# Designing a minibinder against a Pseudoalteromonas antitoxin

The target was an MbcA/ParS/Xre antitoxin family protein from Pseudoalteromonas, or possibly one domain of it.

Target sequence: MTEKNNIKTSSPDFLCVVTSGTLSFKSSHLDEIKLIREGIKAEGVLELAKSLNWSIDYTAKALGTTSRTLRFFKNKPLNQKLSENAIEIARLSSFGIEYFNSIEAWGEWLNRPSFHFNALPPYCFLQSIRGRYLIKYIIQKLRFGFTA

Starting binder: STPEDIRRVEALAKTLTPEQKERFKRFVRRNFTSEIVSEELRDRVLDLLLAGDGEEEILRIIESNSEEVRRNLEAFISDARFSLNIFIRFLREE

Computed backbone of the complex, before any changes:
Amino acid sequence: MTEKNNIKTSSPDFLCVVTSGTLSFKSSHLDEIKLIREGIKAEGVLELAKSLNWSIDYTAKALGTTSRTLRFFKNKPLNQKLSENAIEIARLSSFGIEYFNSIEAWGEWLNRPSFHFNALPPYCFLQSIRGRYLIKYIIQKLRFGFTA
Amino acid sequence: STPEDIRRVEALAKTLTPEQKERFKRFVRRNFTSEIVSEELRDRVLDLLLAGDGEEEILRIIESNSEEVRRNLEAFISDARFSLNIFIRFLREE
């Protein structure tokens, strides 16, 4: 299958995907905060999942919710916490794909037990602010470690 | 890691100069730390990985350790392989 080559440096703007076109990576932080307060629709989360090749259940667990909730709120705003988590996962995924050079490699890294995460998959850390910070921190440390 | 991935990484490791291998080993020493897997054991496994023909001995080392050390050593090897692939790309772009 050739999907590996399809996602190198041309991955979509995941913030645009998850917000159904309301935001992009160039949007102001104040616009982002306003949308988080209003709530994004689960439809945008489902489109993000498709773009990342994630199942609905996998995506729901990463957000700290259930597949049932995502389906129920497809055309309705999610609460503020879930909306923020979804936006943050979109940002983190864009960052991770830039480092791993493909959506597939990002997914593989998230799913395998990692030495940097005490032999737990990094995926286990996606649902919390501190967990996402740790993922970003580890990737940044590894990215710049080759030049030290 | 699949047998195909292992063979690919072994082939890539053999393309590195001694200086590039030493550079990668310094990177690993600085960024791959653990209280569970000793530095000596990490260095030994890393040398075998970079030799490009050490997989049988790596597996023997894994199997000779406790469950906790084994899990962390397997994770170490997996992450080292990920990092080696990225290191090779980094070298091409220099």

All structures and binding effects described here were inferred by computation, not observed.

## The binder's fifth helix

The first candidate combined Phe82→Glu and Ile86→Val in the binder's fifth helix. Phe82 had rested against the target's Glu108 and Trp109, and Ile86 against Tyr99, Phe100 and Phe146. Predicted affinity stood far below that of the starting design. No reliable complex emerged. Replacing a ring with a negative charge beside Glu108 was a plausible cause, although the edits were not separated.

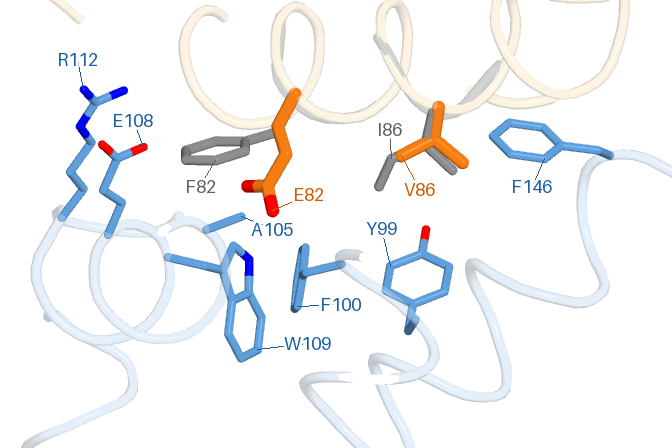
Phe82→Glu and Ile86→Val laid onto the earlier pose near target Tyr99, Glu108, Trp109 and Phe146, with old side chains gray, new ones orange and target residues blue. The close-ups each come from a single predicted structure, whose polar contacts are dashed; only those that persist from model to model count as bonds in the text.

Arg89→Pro replaced a residue that hydrogen-bonded to the backbone of target Tyr99 and touched Asn101. With this edit, the binder was expected to bind far worse. Pro89 made no lasting contact, and binder Ile86 lost target Phe146. Proline lacks a backbone NH and probably distorted the helix.

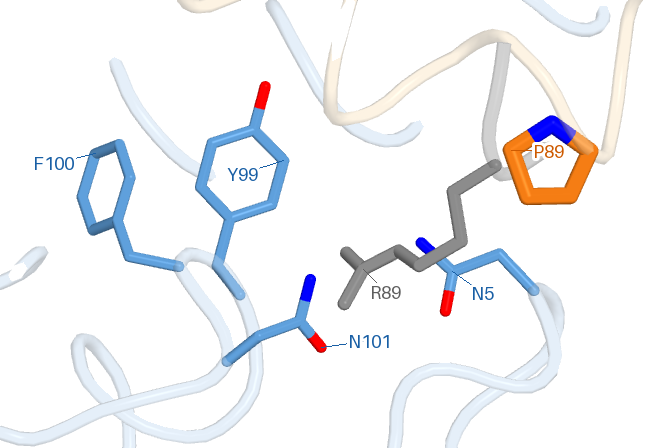
Arg89→Pro beside target Tyr99, Phe100 and Asn101.

Phe76→Glu and Phe90→Trp changed rings that had met the target's Phe115 and its Phe146 and Thr147, respectively. The variant gave a large predicted loss of affinity. Its placement on the target was uncertain. A charge beside Phe115, a bulkier ring beside Phe146, or both could have been responsible.

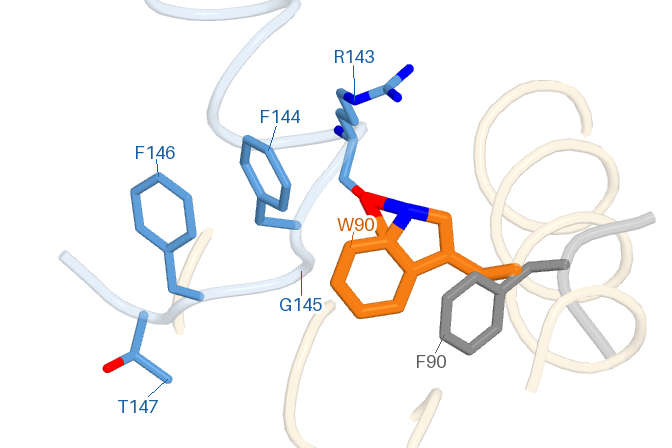
Phe90→Trp near target Gly145, Phe146 and Thr147.

The next candidate paired Thr33→Val, in a binder loop that grazed target Phe115, with Phe76→Gln, whose original ring lay against that same residue. The pair was predicted to be strongly detrimental to binding. Both new residues still reached Phe115, but binder Arg42 no longer did. A polar amide was probably a poor substitute for an aromatic partner.

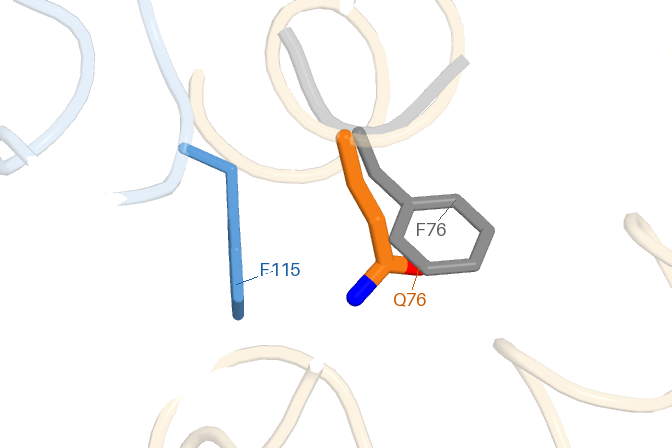
Phe76→Gln beside target Phe115.

## Around the target's Lys141, Phe146 and Phe115

Asn31→Gln lengthened a second-helix residue that touched target Lys141, while Asn85→Lys changed one with no consistent target contact. Predicted affinity stood above that of the starting design, and this candidate became the best design so far. Gln31 reached Leu142 as well as Lys141, whereas Lys85 stayed clear of the target. The added reach may have helped, but neither edit was tested alone.

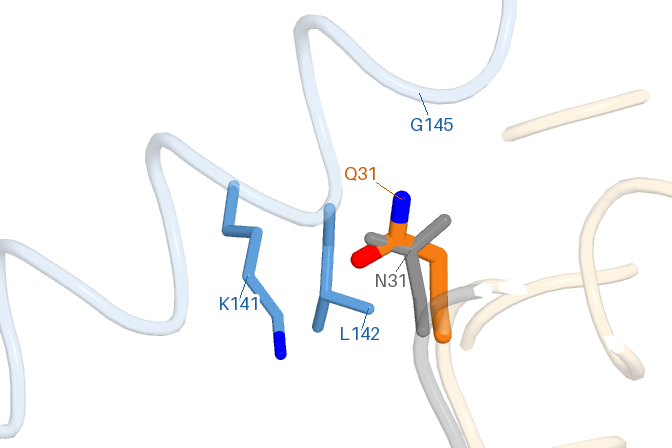
Asn31→Gln near target Lys141, Leu142 and Gly145.

Arg8→Glu altered a first-helix position that did not engage the target, and Ile86→Val shortened the side chain lying against target Tyr99, Phe100 and Phe146. With these edits, the binder was expected to bind better, and both were kept. Val86 retained Tyr99 and Phe146, and binder Ser1 gained a hydrogen bond to target Arg112. The contacts did not settle which edit helped, but tolerance of valine here pointed to Phe82→Glu as the first candidate's problem.

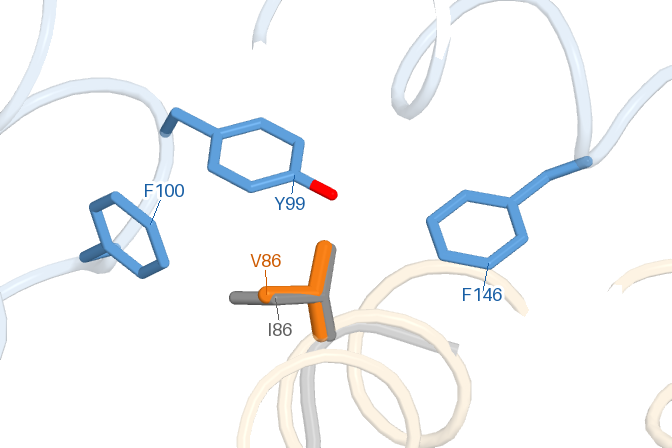
Ile86→Val beside target Tyr99, Phe100 and Phe146.

Ala80→Leu enlarged a fifth-helix residue with no regular target partner. The variant gave a predicted affinity gain and was carried forward. Leu80 also stayed off the target, yet contacts shifted elsewhere. Binder Val37 met target Phe115, Asn72 hydrogen-bonded to Asn118, and Gln31 moved from Leu142 to Gly145, while the Ser1 bond disappeared. Leucine may have acted indirectly, by improving packing within the binder.

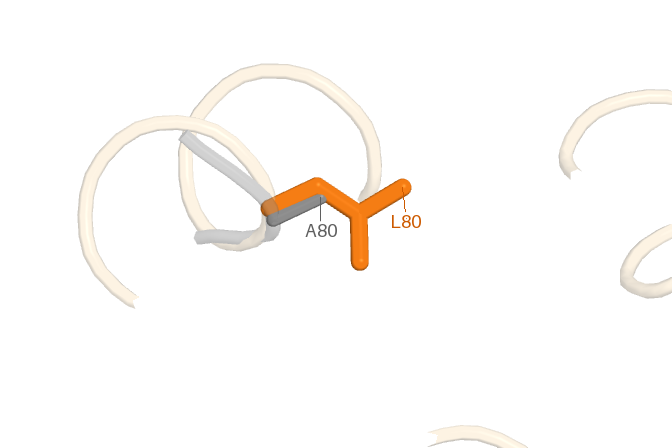
Ala80→Leu, with no target residue close enough to be drawn.

Phe76→Asn, made alone, replaced the ring lying against target Phe115. The edit was predicted to be highly detrimental to binding. No dependable binding arrangement was found. Together with the glutamate and glutamine variants, this suggested that position 76 needed a large nonpolar side chain.

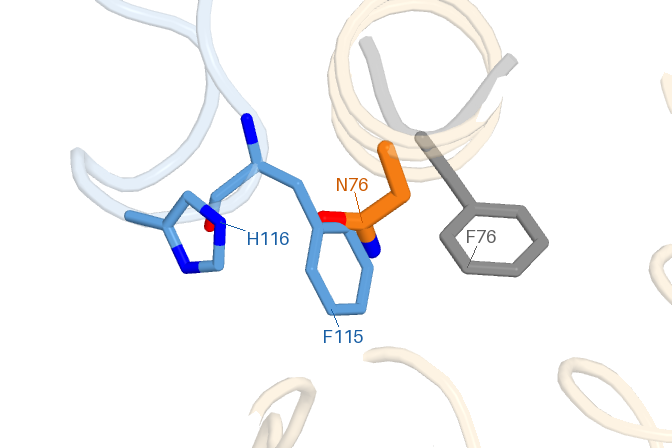
Phe76→Asn laid onto the earlier pose beside target Phe115 and His116.

Arg71→Leu changed a residue that brushed target Ala119, and Arg89→Lys changed the partner of target Asn101 and the Tyr99 backbone. Predicted affinity stood about level with that of the best design so far, so neither edit was kept. Leu71 remained peripheral, and Lys89 touched Asn101 without bonding to Tyr99. That bond therefore seemed dispensable, supporting helix distortion as the explanation for the proline result.

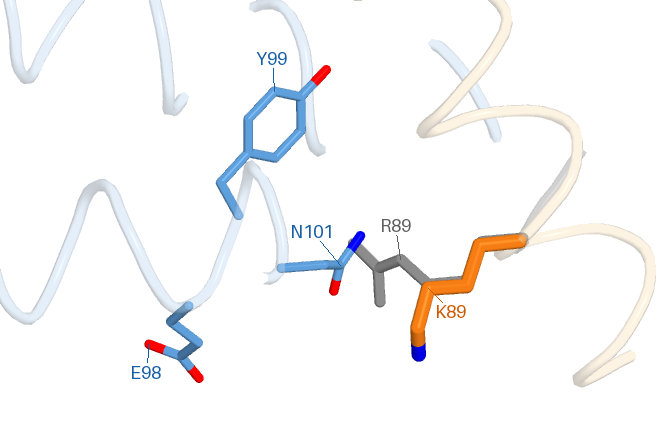
Arg89→Lys near target Glu98, Tyr99 and Asn101.

## The target's loop from Arg112 to Ala119

Phe32→Val and Thr33→Phe moved a ring one step along the binder's loop. Phe32 had touched target Phe115, His116 and Leu142, whereas Thr33 only skimmed Phe115. With these edits, the binder was expected to bind worse, and both were dropped. Val32 fell short of Leu142, and Phe33 remained marginal. The ring was probably useful at position 32 because it bridged the target's loop and a neighboring helix.

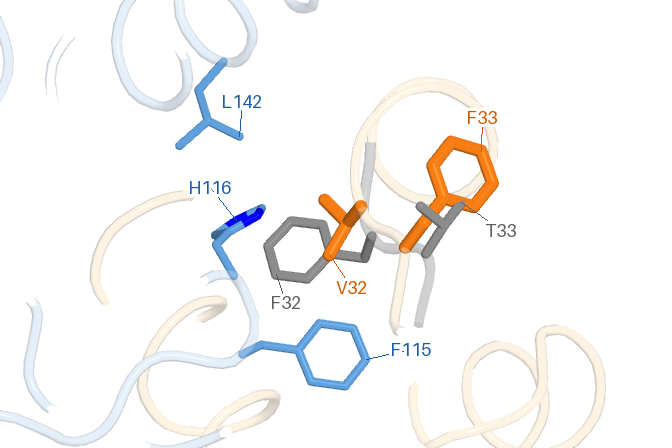
Phe32→Val and Thr33→Phe near target Phe115, His116 and Leu142.

Arg23→Lys changed a residue by then only just reaching target Phe146. It came with Asp79→Ile, where the aspartate had hydrogen-bonded to target Trp109, Ser114 and the Phe115 backbone. The variant gave a large predicted loss of affinity. Lys23 stayed marginal, while Ile79 lay against Trp109 and Ser114 but could not form those bonds. Leaving these polar groups without a partner was the likelier cause.

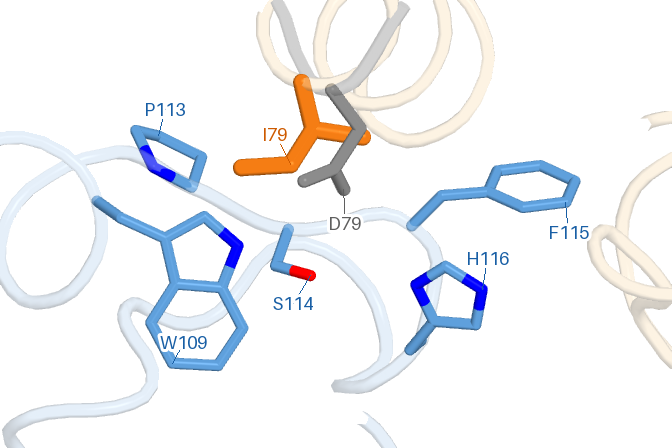
Asp79→Ile beside target Trp109, Ser114 and Phe115.

Ala75→Tyr enlarged a residue nestled among target Pro113, Ser114, Phe115 and Ala119, while Val86→Leu enlarged the partner of Tyr99 and Phe146. Together they were predicted to be very detrimental to binding. Leu86 kept the same partners, but Tyr75 lost Ser114, and binder Asp79 lost its bond to Trp109. Tyrosine may have crowded the target's loop, though an effect of leucine could not be excluded.

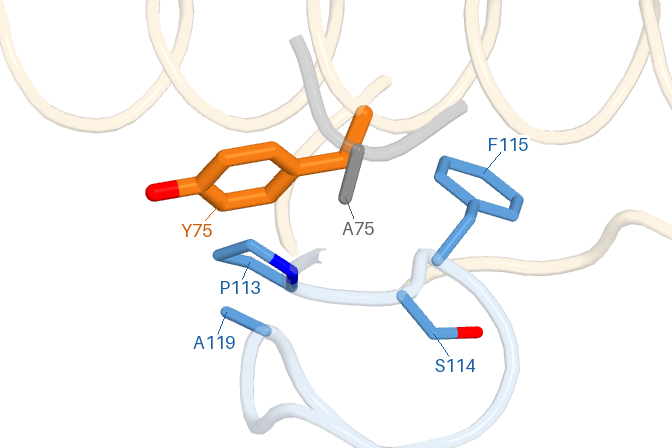
Ala75→Tyr among target Pro113, Ser114, Phe115 and Ala119.

## The rim of the interface

Arg30→Lys altered a residue in glancing contact with target Ala148, and Gln31→Glu placed a charge where glutamine had touched Lys141 and Gly145. Predicted affinity stood roughly level with that of the best design so far, which was retained. Lys30 stayed peripheral, while Glu31 kept Gly145 and formed a salt bridge with Lys141. The cost of stripping water from the charges may have offset their attraction.

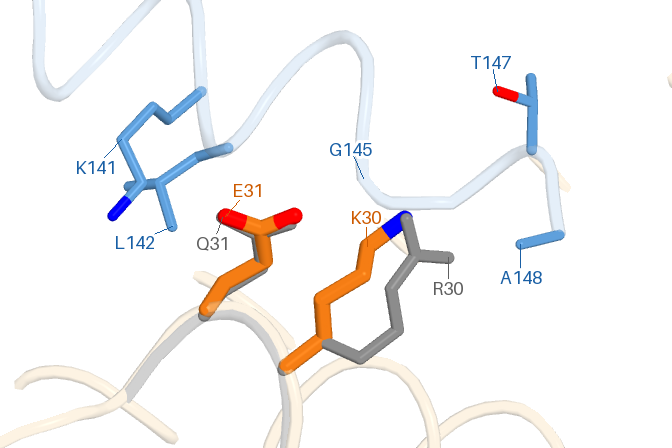
Gln31→Glu and Arg30→Lys near target Lys141, Gly145 and Ala148.

Asp5→Ser removed the binder's salt-bridge partner for target Arg112, and was paired with Arg30→Lys at the edge near Ala148. With these edits, the binder was expected to bind about equally well, and neither was adopted. Both new residues hardly met the target, and binder Ser78 lost its hydrogen bond to Arg112. These polar links apparently contributed little.

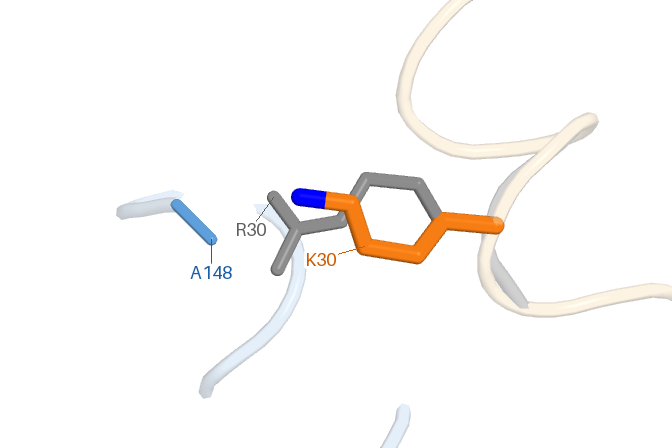
Arg30→Lys beside target Ala148.

Asn72→Tyr replaced the fifth-helix residue that hydrogen-bonded to target Asn118. The variant gave approximate parity in predicted affinity and was not kept. Tyr72 lay against Phe115, Asn118 and Ala119, but the hydrogen bond was gone and binder Ala75 lost Phe115. The new packing seemingly just balanced these losses.

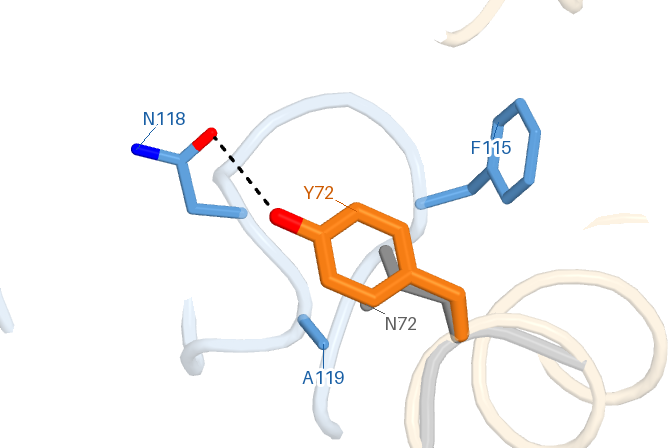
Asn72→Tyr near target Phe115, Asn118 and Ala119.

## The complex as a whole

The best design overall carried Arg8→Glu, Asn31→Gln, Ala80→Leu, Asn85→Lys and Ile86→Val. It was predicted to bind far better than the starting design, with a confidently modelled interface.

Final binder: STPEDIREVEALAKTLTPEQKERFKRFVRRQFTSEIVSEELRDRVLDLLLAGDGEEEILRIIESNSEEVRRNLEAFISDLRFSLKVFIRFLREE

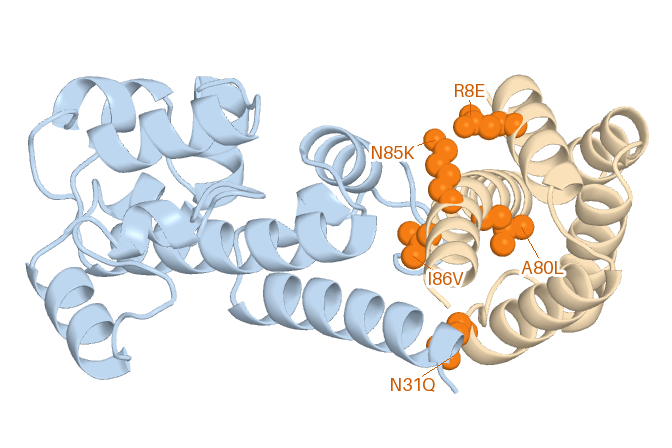
The final complex, with the target pale blue, the binder pale orange and side chains that differ from the start as orange spheres.

## What the target wants from a binder

The predictions favored nonpolar coverage of the target's aromatic residues. The clearest need was at binder position 76, with phenylalanine against target Phe115. Candidates with several edits also supported Phe32 bridging Phe115 and Leu142, and Phe82 against Trp109. Binder Phe27, Phe87 and Phe90 covered target Phe146, though none was tested alone, and compact Val86 fitted between Tyr99 and Phe146.

Against the target's loop, the models favored a small residue at binder position 75 and a hydrogen-bond acceptor such as aspartate at 79. Leucine at 80 helped without touching the target. Positions 5, 30, 71 and 72 appeared tolerant, as did 31 toward glutamate and 89 toward lysine, and a new salt bridge brought no predicted reward.

The changes to avoid, on these predictions, were polar residues at 76 and proline at 89, and probably also a negative charge at 82, bulk at 75 and a nonpolar residue at 79.